Reading a minibinder interface on pyridoxamine 5'-phosphate oxidase

The binder studied here covers a face of its target made mainly of β-strands, with loops along the edges. Much of this surface is hydrophobic, built from valine, isoleucine, leucine and phenylalanine, and it is bordered by a proline-rich loop and a few charged residues. The target is pyridoxamine 5'-phosphate oxidase from Actinomycetes, or possibly one domain of it. The structures were modelled, and whether each change helped or hurt was judged by computation, not by experiment.

Target sequence: MSIPVALSDLAATLERFGSGFLLTTAGERIKVVVVDPVVDGSTLRISDPGGGTRANLAANPVLTLTYAPLTPREHALIVDGTGRVEGSDVLVTPTGAVLHRPASHASGPVPEEGCGQDCRPVGPSNPA
Starting design, a 92-residue minibinder: SAAEQIIYQLNFVAYVVMYKLKKINGNPDEISDKEQKKIYQILADIADEIIKRNPNLDPKDAREIRKILEKIFQNIQKNYIKYFDDDYDDHH

Here is the predicted structure of the unmutated complex.
């Protein structure tokens, strides 16, 4: 299920999440890095996401910024937009955002055998 | 727990990367062995970064996270289509 997020609500919506994942591409190059974007007016500033990410955005400004649900079976936040390199930083201009949760019978982002349901490791490493 | 959240994040990233790769390549039914290795390397690099950002993480949990990467990859091929459905595509 996808719920559109108005861009004017994006800053408040981001507070419900932790670190994000910035996906960039240029041809066959794919980069995903952990980021902590800061809202700056209508843009998001990402401090020094790395040279590979900056090189991708210089060649292809299209990006995806995603936030995993903090709790199993909650919504993820997925932000589409474009990025501009500014020194070591990247400025993101969001173009769309959704809160997304798959159908209840589908496997979530967690393996079914591992920490899928109750977040306990299988086997002798299960802490109480 | 911290380990649960990290594993959840890794699975989520795996689904997003798989989705984007399939879109770039015209939505093939399966990804190639080359693309599978790219996804695995991306997940390993992200796991290392998340572990570094959590210096108080129990070393036992860090080892378990690294062991689970293979299961995460196996699950994304099995369940990818169900995570990103028509409702998501309608908004993107």
């Amino acid at each position: 299920m996808s719920i559109p997020v108005a861009l004017s609500d994006l800053a408040a919506t981001l507070e419900r999440f932790g670190s994000g994942f910035l996906l960039t591409t240029a041809g066959e190059r794919i980069k995903v890095v952990v980021v902590d974007p800061v809202v700056d007016g209508s843009t998001l500033r990402i401090s020094d996401p790395g040279g590979g990410t900056r090189a991708n955005l210089a060649a292809n400004p299209v990006l995806t910024l995603t936030y995993a649900p903090l709790t199993p079976r909650e919504h993820a936040l997925i932000v589409d937009g474009t990025g501009r390199v500014e020194g070591s930083d990247v400025l993101v201009t969001p173009t769309g955002a959704v809160l997304h949760r798959p159908a209840s019978h589908a496997s979530g982002p967690v393996p079914e055998e591992g920490c899928g349901q109750d977040c306990r490791p299988v086997g002798p490493s299960n802490p109480a | 727990s911290a380990a649960e959240q990290i594993i959840y994040q890794l699975n989520f990233v795996a689904y997003v990367v798989m989705y984007k790769l399939k879109k770039i390549n015209g939505n093939p039914d399966e990804i190639s062995d080359k693309e599978q290795k790219k996804i695995y390397q991306i997940l390993a690099d992200i796991a290392d970064e998340i572990i570094k950002r959590n210096p108080n993480l129990d070393p036992k949990d860090a080892r378990e996270i690294r062991k689970i990467l293979e299961k995460i990859f196996q699950n994304i091929q099995k369940n990818y289509i169900k995570y990103f459905d028509d409702d998501y595509d309608d908004h993107h």

In the starting design, the first helix set Tyr8 against the target's Pro69 and Pro72, and Phe12 against its Thr66, Tyr67, Ala68 and Ala76. Farther along, Lys20 made a hydrogen bond to the target's Thr64 and a salt bridge with its Asp80. The second helix laid Ile42, Ile46 and Ile50 over the target's Phe21, Ile30 and Val32, while Arg53 paired with its Asp36. The binder's C-terminal tail, including Tyr83, Asp87 and Tyr88, lay near the target's Met1, Ile78 and His100.

The first design combined Ile7 to Val, Tyr8 to Phe and Lys20 to Phe, and was predicted to bind worse than the start. Phe20 still packed on the target's Leu23 and Thr64, but the hydrogen bond to Thr64 and the salt bridge with Asp80 were gone. Val7 lost contact with Pro111, while Phe8 still covered the proline loop. The lost charge pairing probably contributed, though the substitutions were not separated. The starting design remained the best so far.

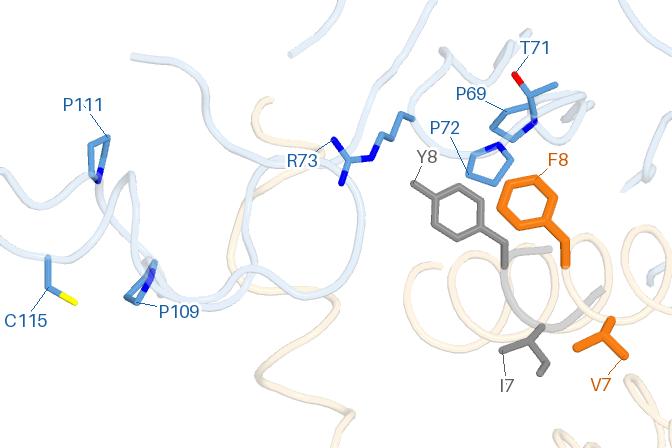
Ile7 to Val and Tyr8 to Phe near the target's Pro69, Pro72 and Pro111 (old side chains gray, new ones orange, target blue). In every panel, a dashed line is a polar contact in that particular model; the text goes by what most predictions agree on, which may be fewer bonds.

The second design carried Glu4 to Tyr, Lys20 to His and Tyr88 to Thr. The modelled interface deteriorated. His20 kept the hydrogen bond to the target's Thr64 but not the salt bridge with Asp80. Tyr4 gained packing on Pro72 and Val110, whereas Thr88, in the tail, lost Tyr88's contacts with Ile78, Val98 and His100. Threonine was probably too small to cover that patch. The start was kept.

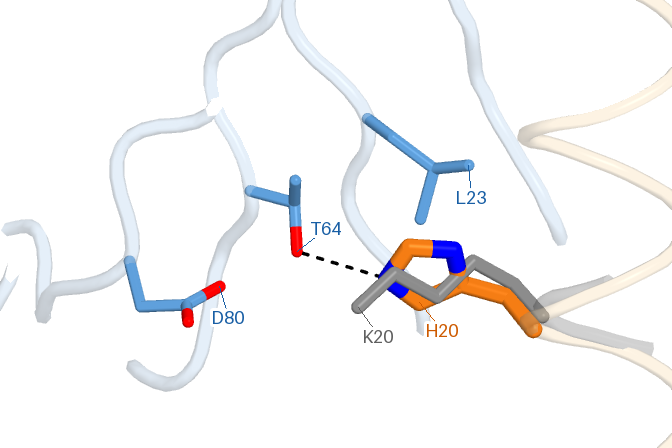
Lys20 to His beside the target's Leu23, Thr64 and Asp80.

Next came Phe12 to Tyr and Val16 to Phe on the first helix, with Gln41 to Glu on the second. This design was superior by the score. Tyr12 gained a hydrogen bond to the target's Thr66 and packing on Pro69 and Pro102. Phe16 extended Val16's contact with Thr66 to Leu23, Thr64 and Ile78. Residue 41 touched nothing on the target before or after. The larger aromatic surface is a likely reason for the gain. All three substitutions were carried forward.

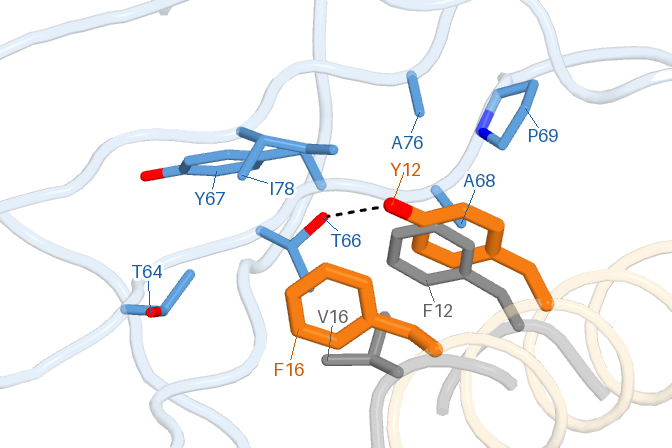
Phe12 to Tyr and Val16 to Phe over the target's Thr64, Thr66, Ala68 and Ile78.

On that background, Gln9 to Leu, Tyr12 to Met, Tyr15 to Thr and Lys38 to Asn were together predicted to be neutral. Met12 kept only the target's Ala68, losing the hydrogen bond to Thr66. Leu9 moved from Ala68 to Phe21, and Thr15 gave up a slight contact with Ala106. Asn38 exchanged a hydrogen bond to the backbone of Glu28 for one to the backbone of Ile30. Gains elsewhere may have offset the losses at position 12. The best design so far was unchanged.

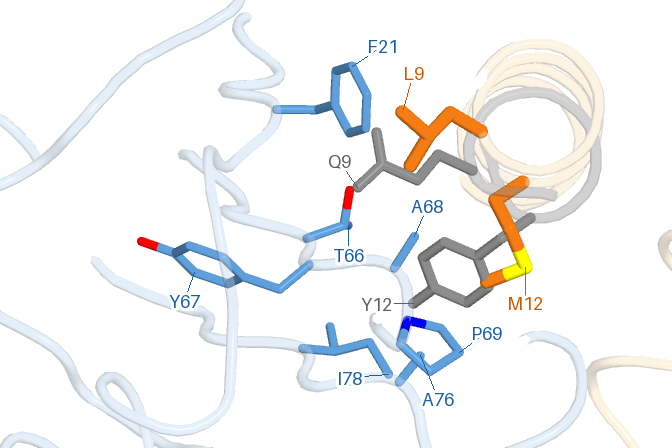
Gln9 to Leu and Tyr12 to Met near the target's Phe21, Thr66 and Ala68.

Another design joined Ile7 to Leu, Tyr8 to Phe, Tyr12 to Trp and Phe84 to Tyr, and its predicted effect was negative. Trp12 kept the hydrogen bond to the target's Thr66 and reached Ile78 and His100, but left Pro102. Phe8 held the proline loop and lost Ser107. Leu7 lost a marginal contact with Pro109, and residue 84 had none to lose. These modest shifts do not explain the result. None of the four was kept.

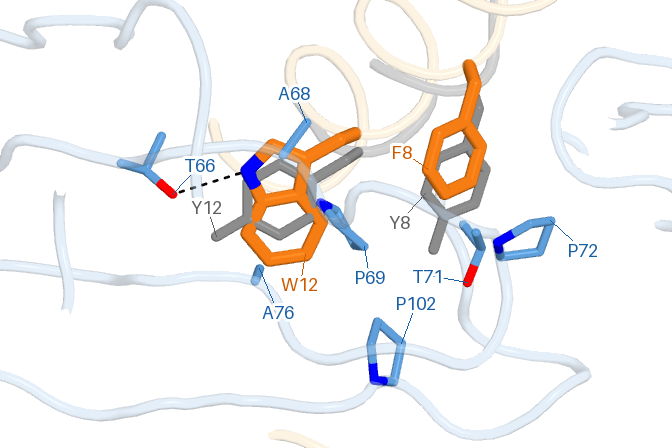
Tyr8 to Phe and Tyr12 to Trp around the target's Thr66, Pro69, Pro72 and Pro102.

Tyr15 to Gly, Phe16 to Ala, Ile50 to Ala and Lys78 to Arg were then tried together, and the design was predicted to bind far worse. The model could no longer place the binder reliably, so its new contacts cannot be read. Beforehand, Phe16 had packed on the target's Leu23, Thr64, Thr66 and Ile78, Tyr15 and Ile50 had made only light contacts, and Lys78 had made none. Cutting down three hydrophobic or aromatic side chains at once probably removed too much buried surface. The best design so far stood.

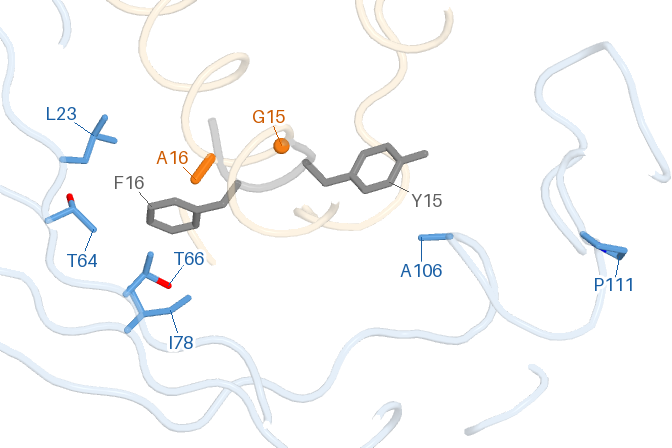
Tyr15 to Gly and Phe16 to Ala near the target's Leu23, Thr64, Thr66 and Ala106.

With Tyr8 to Thr, Tyr88 to Phe and His92 to Lys, the score was about the same. Thr8 still lay on the target's Pro69, Thr71 and Pro72, trading Ser107 for Leu70. Phe88 held Ile78 and added His100, while Lys92, like His92, only grazed Asp80 and Val98. The largely preserved contacts fit a neutral result. The substitutions were not adopted.

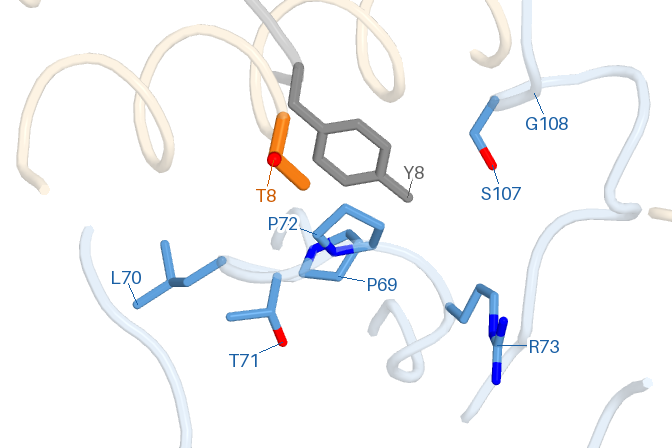
Tyr8 to Thr on the target's Pro69, Leu70, Thr71 and Pro72.

The following design had Tyr8 to Trp, Tyr12 to Arg, Arg53 to Asn and Glu64 to Gln. It was inferior by a large margin in the computed ranking. Arg12 lost the hydrogen bond to the target's Thr66 and the packing on Ala76. Asn53, on the second helix, lost both the hydrogen bond to Ser19 and the salt bridge with Asp36. Trp8 gained Pro109 and Val110, and residue 64 had no contacts either way. The lost salt bridge is a plausible cause, but it cannot be separated from the change at position 12. The previous best was retained.

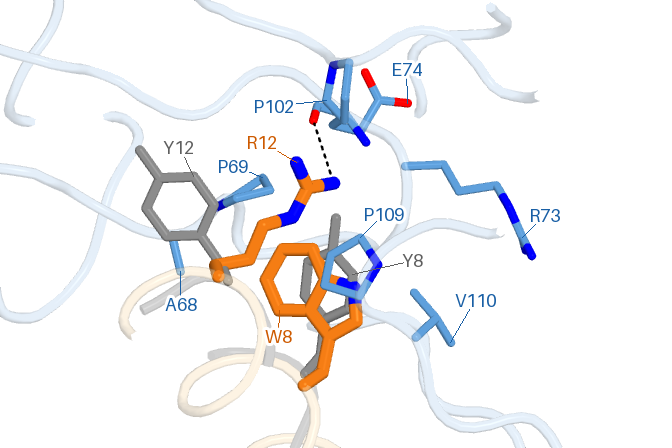
Tyr8 to Trp and Tyr12 to Arg near the target's Ala68, Pro69, Glu74 and Pro109.

Glu4 to Leu, Tyr12 to His and Ile68 to His gave a design predicted to be neutral. His12 kept the hydrogen bond to the target's Thr66 and the packing on Ala68 and Pro69, but lost Ala76 and Pro102. Leu4 exchanged a faint contact with Pro127 for packing on Pro109, and residue 68, on the third helix, faced no target residue. Histidine, also polar and aromatic, may have replaced enough of what tyrosine did. Tyr12 stayed in the best design so far.

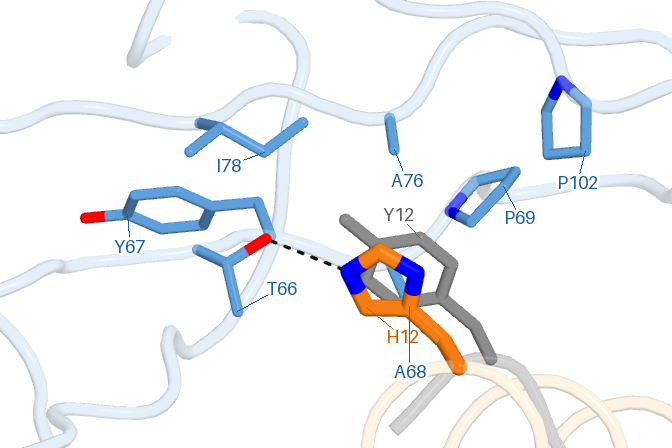
Tyr12 to His by the target's Thr66, Ala68, Pro69 and Ala76.

Gln9 to Arg, Val13 to Ile, Ile46 to Val and Asp87 to Asn made up another design, and the modelled interface deteriorated. Arg9 and Ile13 slightly widened their packing, onto the target's Phe21 and Val32 respectively, and Val46 kept both of those residues. In the tail, Asn87 lost Asp87's hydrogen bond to the backbone of Met1. That is the clearest deficit, though the contacts explain the drop poorly. All four were set aside.

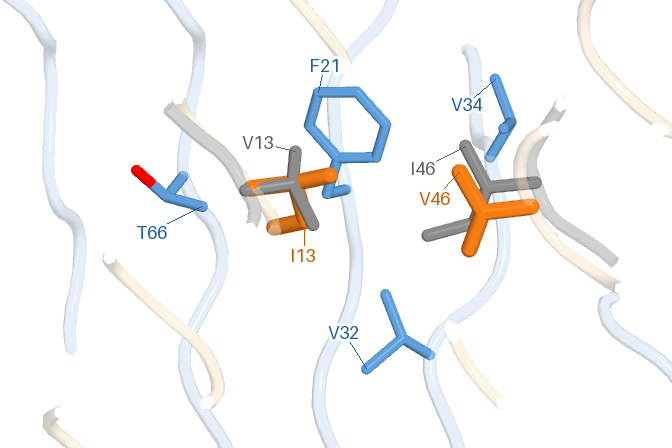
Val13 to Ile and Ile46 to Val against the target's Phe21, Val32 and Val34.

A design with Tyr8 to Phe, Val17 to Ala and Ile50 to Leu was predicted to bind better. Phe8 kept the target's Pro69, Thr71 and Pro72, and exchanged Ser107 for Pro109 and Pro121. Leu50 packed firmly on Val34, which Ile50 had only grazed, and Ala17 still made only slight contacts. Better hydrophobic packing may explain the gain, but Phe8 had also appeared in two weaker designs, so it cannot be credited alone. All three substitutions joined the best design so far.

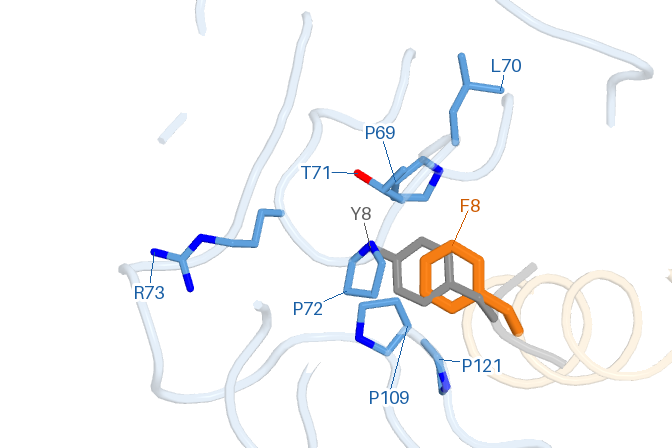
Tyr8 to Phe among the target's Pro69, Pro72, Pro109 and Pro121.

Tyr83 to Leu, Asp87 to Tyr and His92 to Asn followed, and the predicted effect was negative. Leu83 kept its backbone hydrogen bond to the target's His100, but lost the side-chain packing on His100, Pro102 and Pro109. Tyr87 left Met1 and Ser2 for Ile78 and His100, and Asn92 lost the hydrogen bond to Asp80. Leucine probably could not replace the broad aromatic ring at position 83. The best design so far did not change.

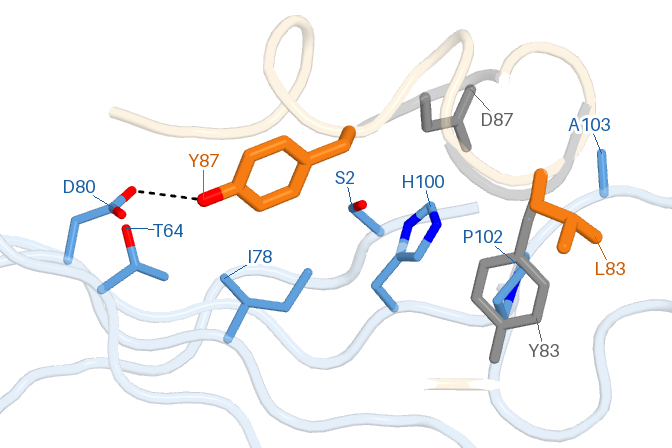
Tyr83 to Leu and Asp87 to Tyr near the target's Ser2, Ile78, His100 and Pro102.

Val13 to Leu, Lys82 to His and His92 to Tyr were together predicted to be deleterious. Leu13 kept the target's Phe21 and added Val32, while residue 82 merely moved from grazing Pro102 to grazing Ala106. Tyr92 lost His92's hydrogen bond to Asp80 and touched Pro4, Asp80 and Val98 only lightly. That lost bond may have mattered. None of these substitutions was kept.

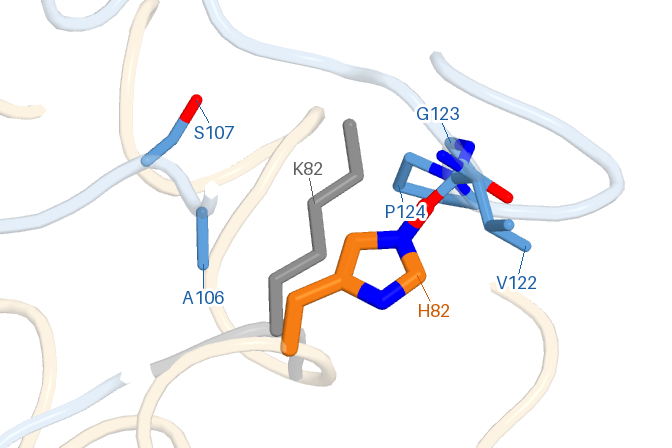
Lys82 to His near the target's Ala106 and Ser107.

The next design held Tyr12 to Trp, Tyr15 to Lys and Tyr83 to Asp, and it was inferior by the score. Trp12 kept the hydrogen bond to the target's Thr66 and added Ile78, His100 and Pro102. Lys15 gave up Pro109 for hydrogen bonds to Ser104 and His105. Asp83 formed new hydrogen bonds around Ala103 and Ser104 but lost packing on His100 and Pro109. The polar gains probably did not repay the lost aromatic packing. Tyrosine remained at all three positions.

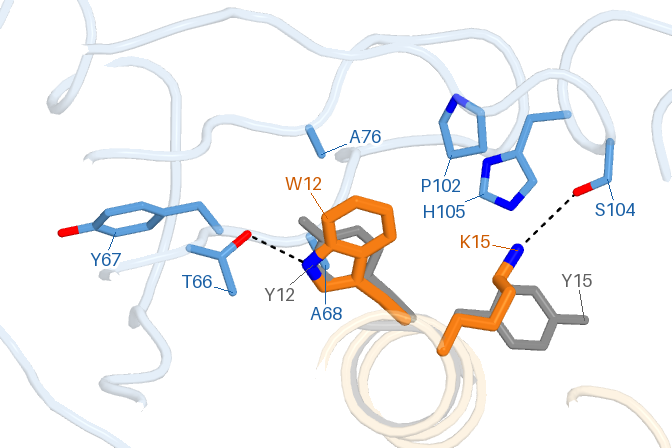
Tyr12 to Trp and Tyr15 to Lys near the target's Thr66, Ala76, Ser104 and His105.

Asn11 to Phe, Phe16 to Tyr and Asp45 to Glu yielded a design predicted to bind worse. Yet the local contacts grew: Phe11 added the target's Gly108, Tyr16 gained Ile78 and a hydrogen bond to Thr64, and Glu45 formed a salt bridge with Lys31. Small losses appeared in the tail, including Asp87's hydrogen bond to the backbone of Ser2. The contacts do not account for the result. The best design so far was left as it was.

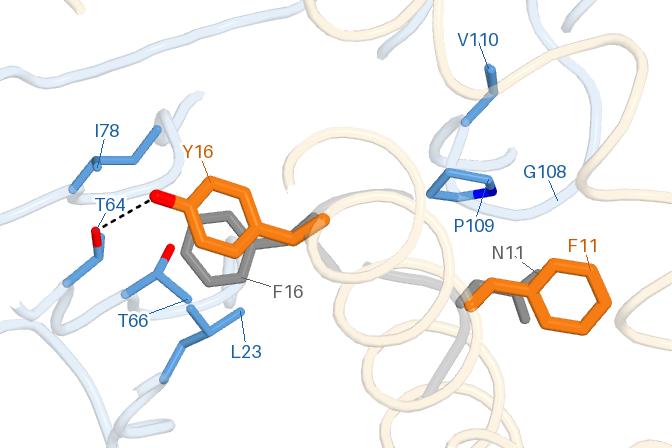
Asn11 to Phe and Phe16 to Tyr by the target's Thr64, Thr66, Ile78 and Pro109.

With Phe8 to Met, Ile24 to Asn and Lys71 to His, the modelled interface deteriorated. Met8 kept the target's Thr71 and Pro72 but lost Pro69, Pro109 and Pro121. Asn24, near the end of the first helix, lost Ile24's packing on Thr25, and residue 71 had no contact in either form. The reduced hydrophobic contact is a reasonable explanation. Phe8, Ile24 and Lys71 were retained.

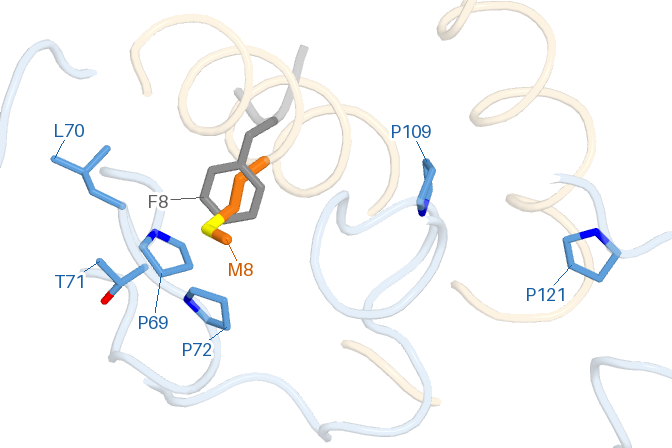
Phe8 to Met against the target's Pro69, Leu70, Thr71 and Pro72.

Asp45 to Glu, Ile46 to Val, Asp87 to Tyr and Asp90 to Tyr formed a design whose predicted effect was positive. Glu45 made a salt bridge with the target's Lys31, and Val46 kept Phe21 and Val32 while losing Val34. Tyr87 exchanged Met1 and Ser2 for Ile78, Val98 and His100. Tyr90, where Asp90 had touched nothing, packed on Asp80, Gly96, Ala97 and Val98. The added aromatic surface in the tail is a likely contributor, although no substitution was isolated. All four were carried forward.

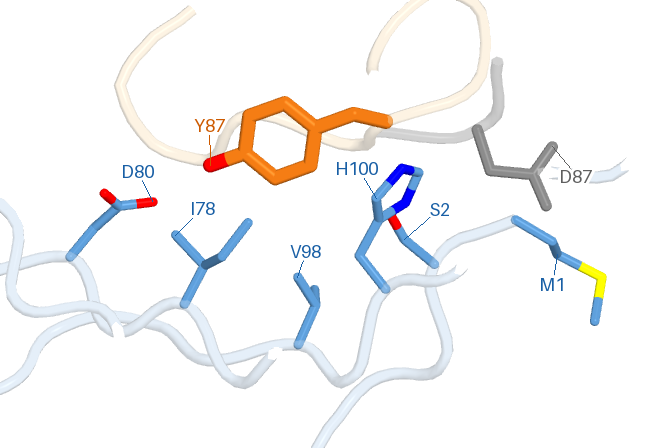
Asp87 to Tyr near the target's Met1, Ile78, Val98 and His100.

Lys38 to Met, Val46 to Leu and Tyr87 to Phe were tested on this background, and the design was predicted to bind worse. Met38 lost the hydrogen bond to the backbone of the target's Glu28, packing on Arg29 and Ile30 instead. Leu46 added Val33, but Phe87 kept only His100, and Tyr83 lost its contacts with His100 and Pro102. The weakened tail packing probably contributed. These substitutions were not kept.

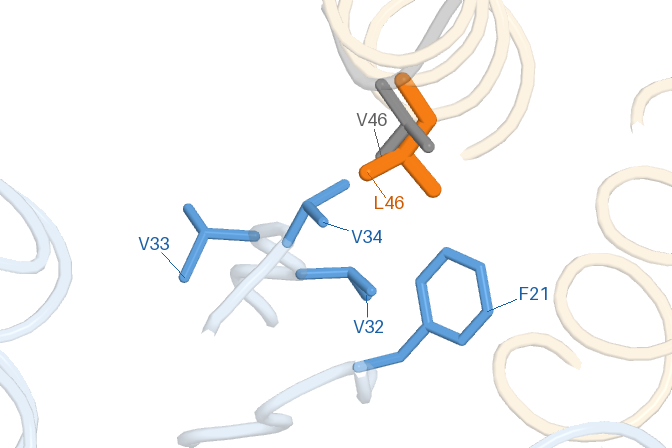
Val46 to Leu against the target's Phe21, Val32 and Val33.

The overall best was therefore the design that introduced Glu45, Val46, Tyr87 and Tyr90, on top of the earlier Phe8, Tyr12, Phe16, Ala17, Glu41 and Leu50. It was predicted to bind far better than the start.

Final design: SAAEQIIFQLNYVAYFAMYKLKKINGNPDEISDKEQKKIYEILAEVADELIKRNPNLDPKDAREIRKILEKIFQNIQKNYIKYFDDYYDYHH

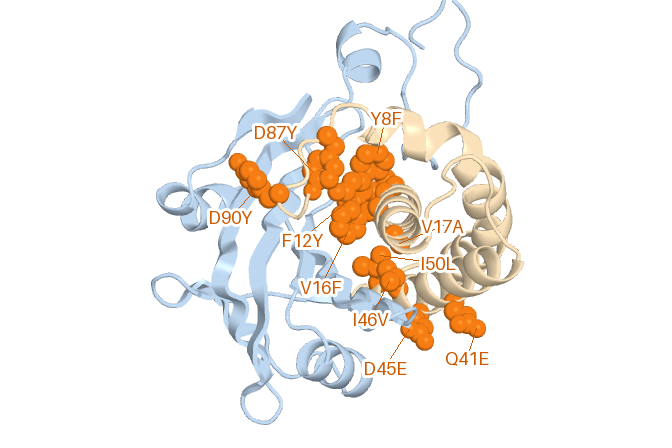
The final complex, with the target pale blue, the binder pale orange and the side chains that differ from the start as orange spheres.

Taken together, the predictions favor a binder that lays a hydrophobic and aromatic first helix over the target's strands. Position 8 suits a side chain that covers Pro69, Thr71 and Pro72; phenylalanine served in the best design, though threonine scored about as well as tyrosine. Position 12 suits a medium-sized side chain: tyrosine was best, methionine and histidine were tolerated, and both designs with tryptophan scored worse. Phenylalanine at position 16 fills the space near Leu23, Thr64 and Thr66. Lys20 should probably stay, since it can answer Asp80.

On the second helix, aliphatic residues at positions 42, 46 and 50 suit the target's Ile30, Val32 and Val34, and Arg53 matches Asp36. Glu45 can pair with Lys31, but it appeared in one weaker and one stronger design, so its own value is unsettled. In the tail, the predictions favor tyrosine at positions 83, 87 and 90, although Tyr87 also occurred in a weaker design.

The main things to avoid are trimming several contact residues at once, placing a positive charge at position 12, and giving up the Asp36 salt bridge. Because substitutions were always tested in groups, these remain predicted tendencies, each worth testing alone.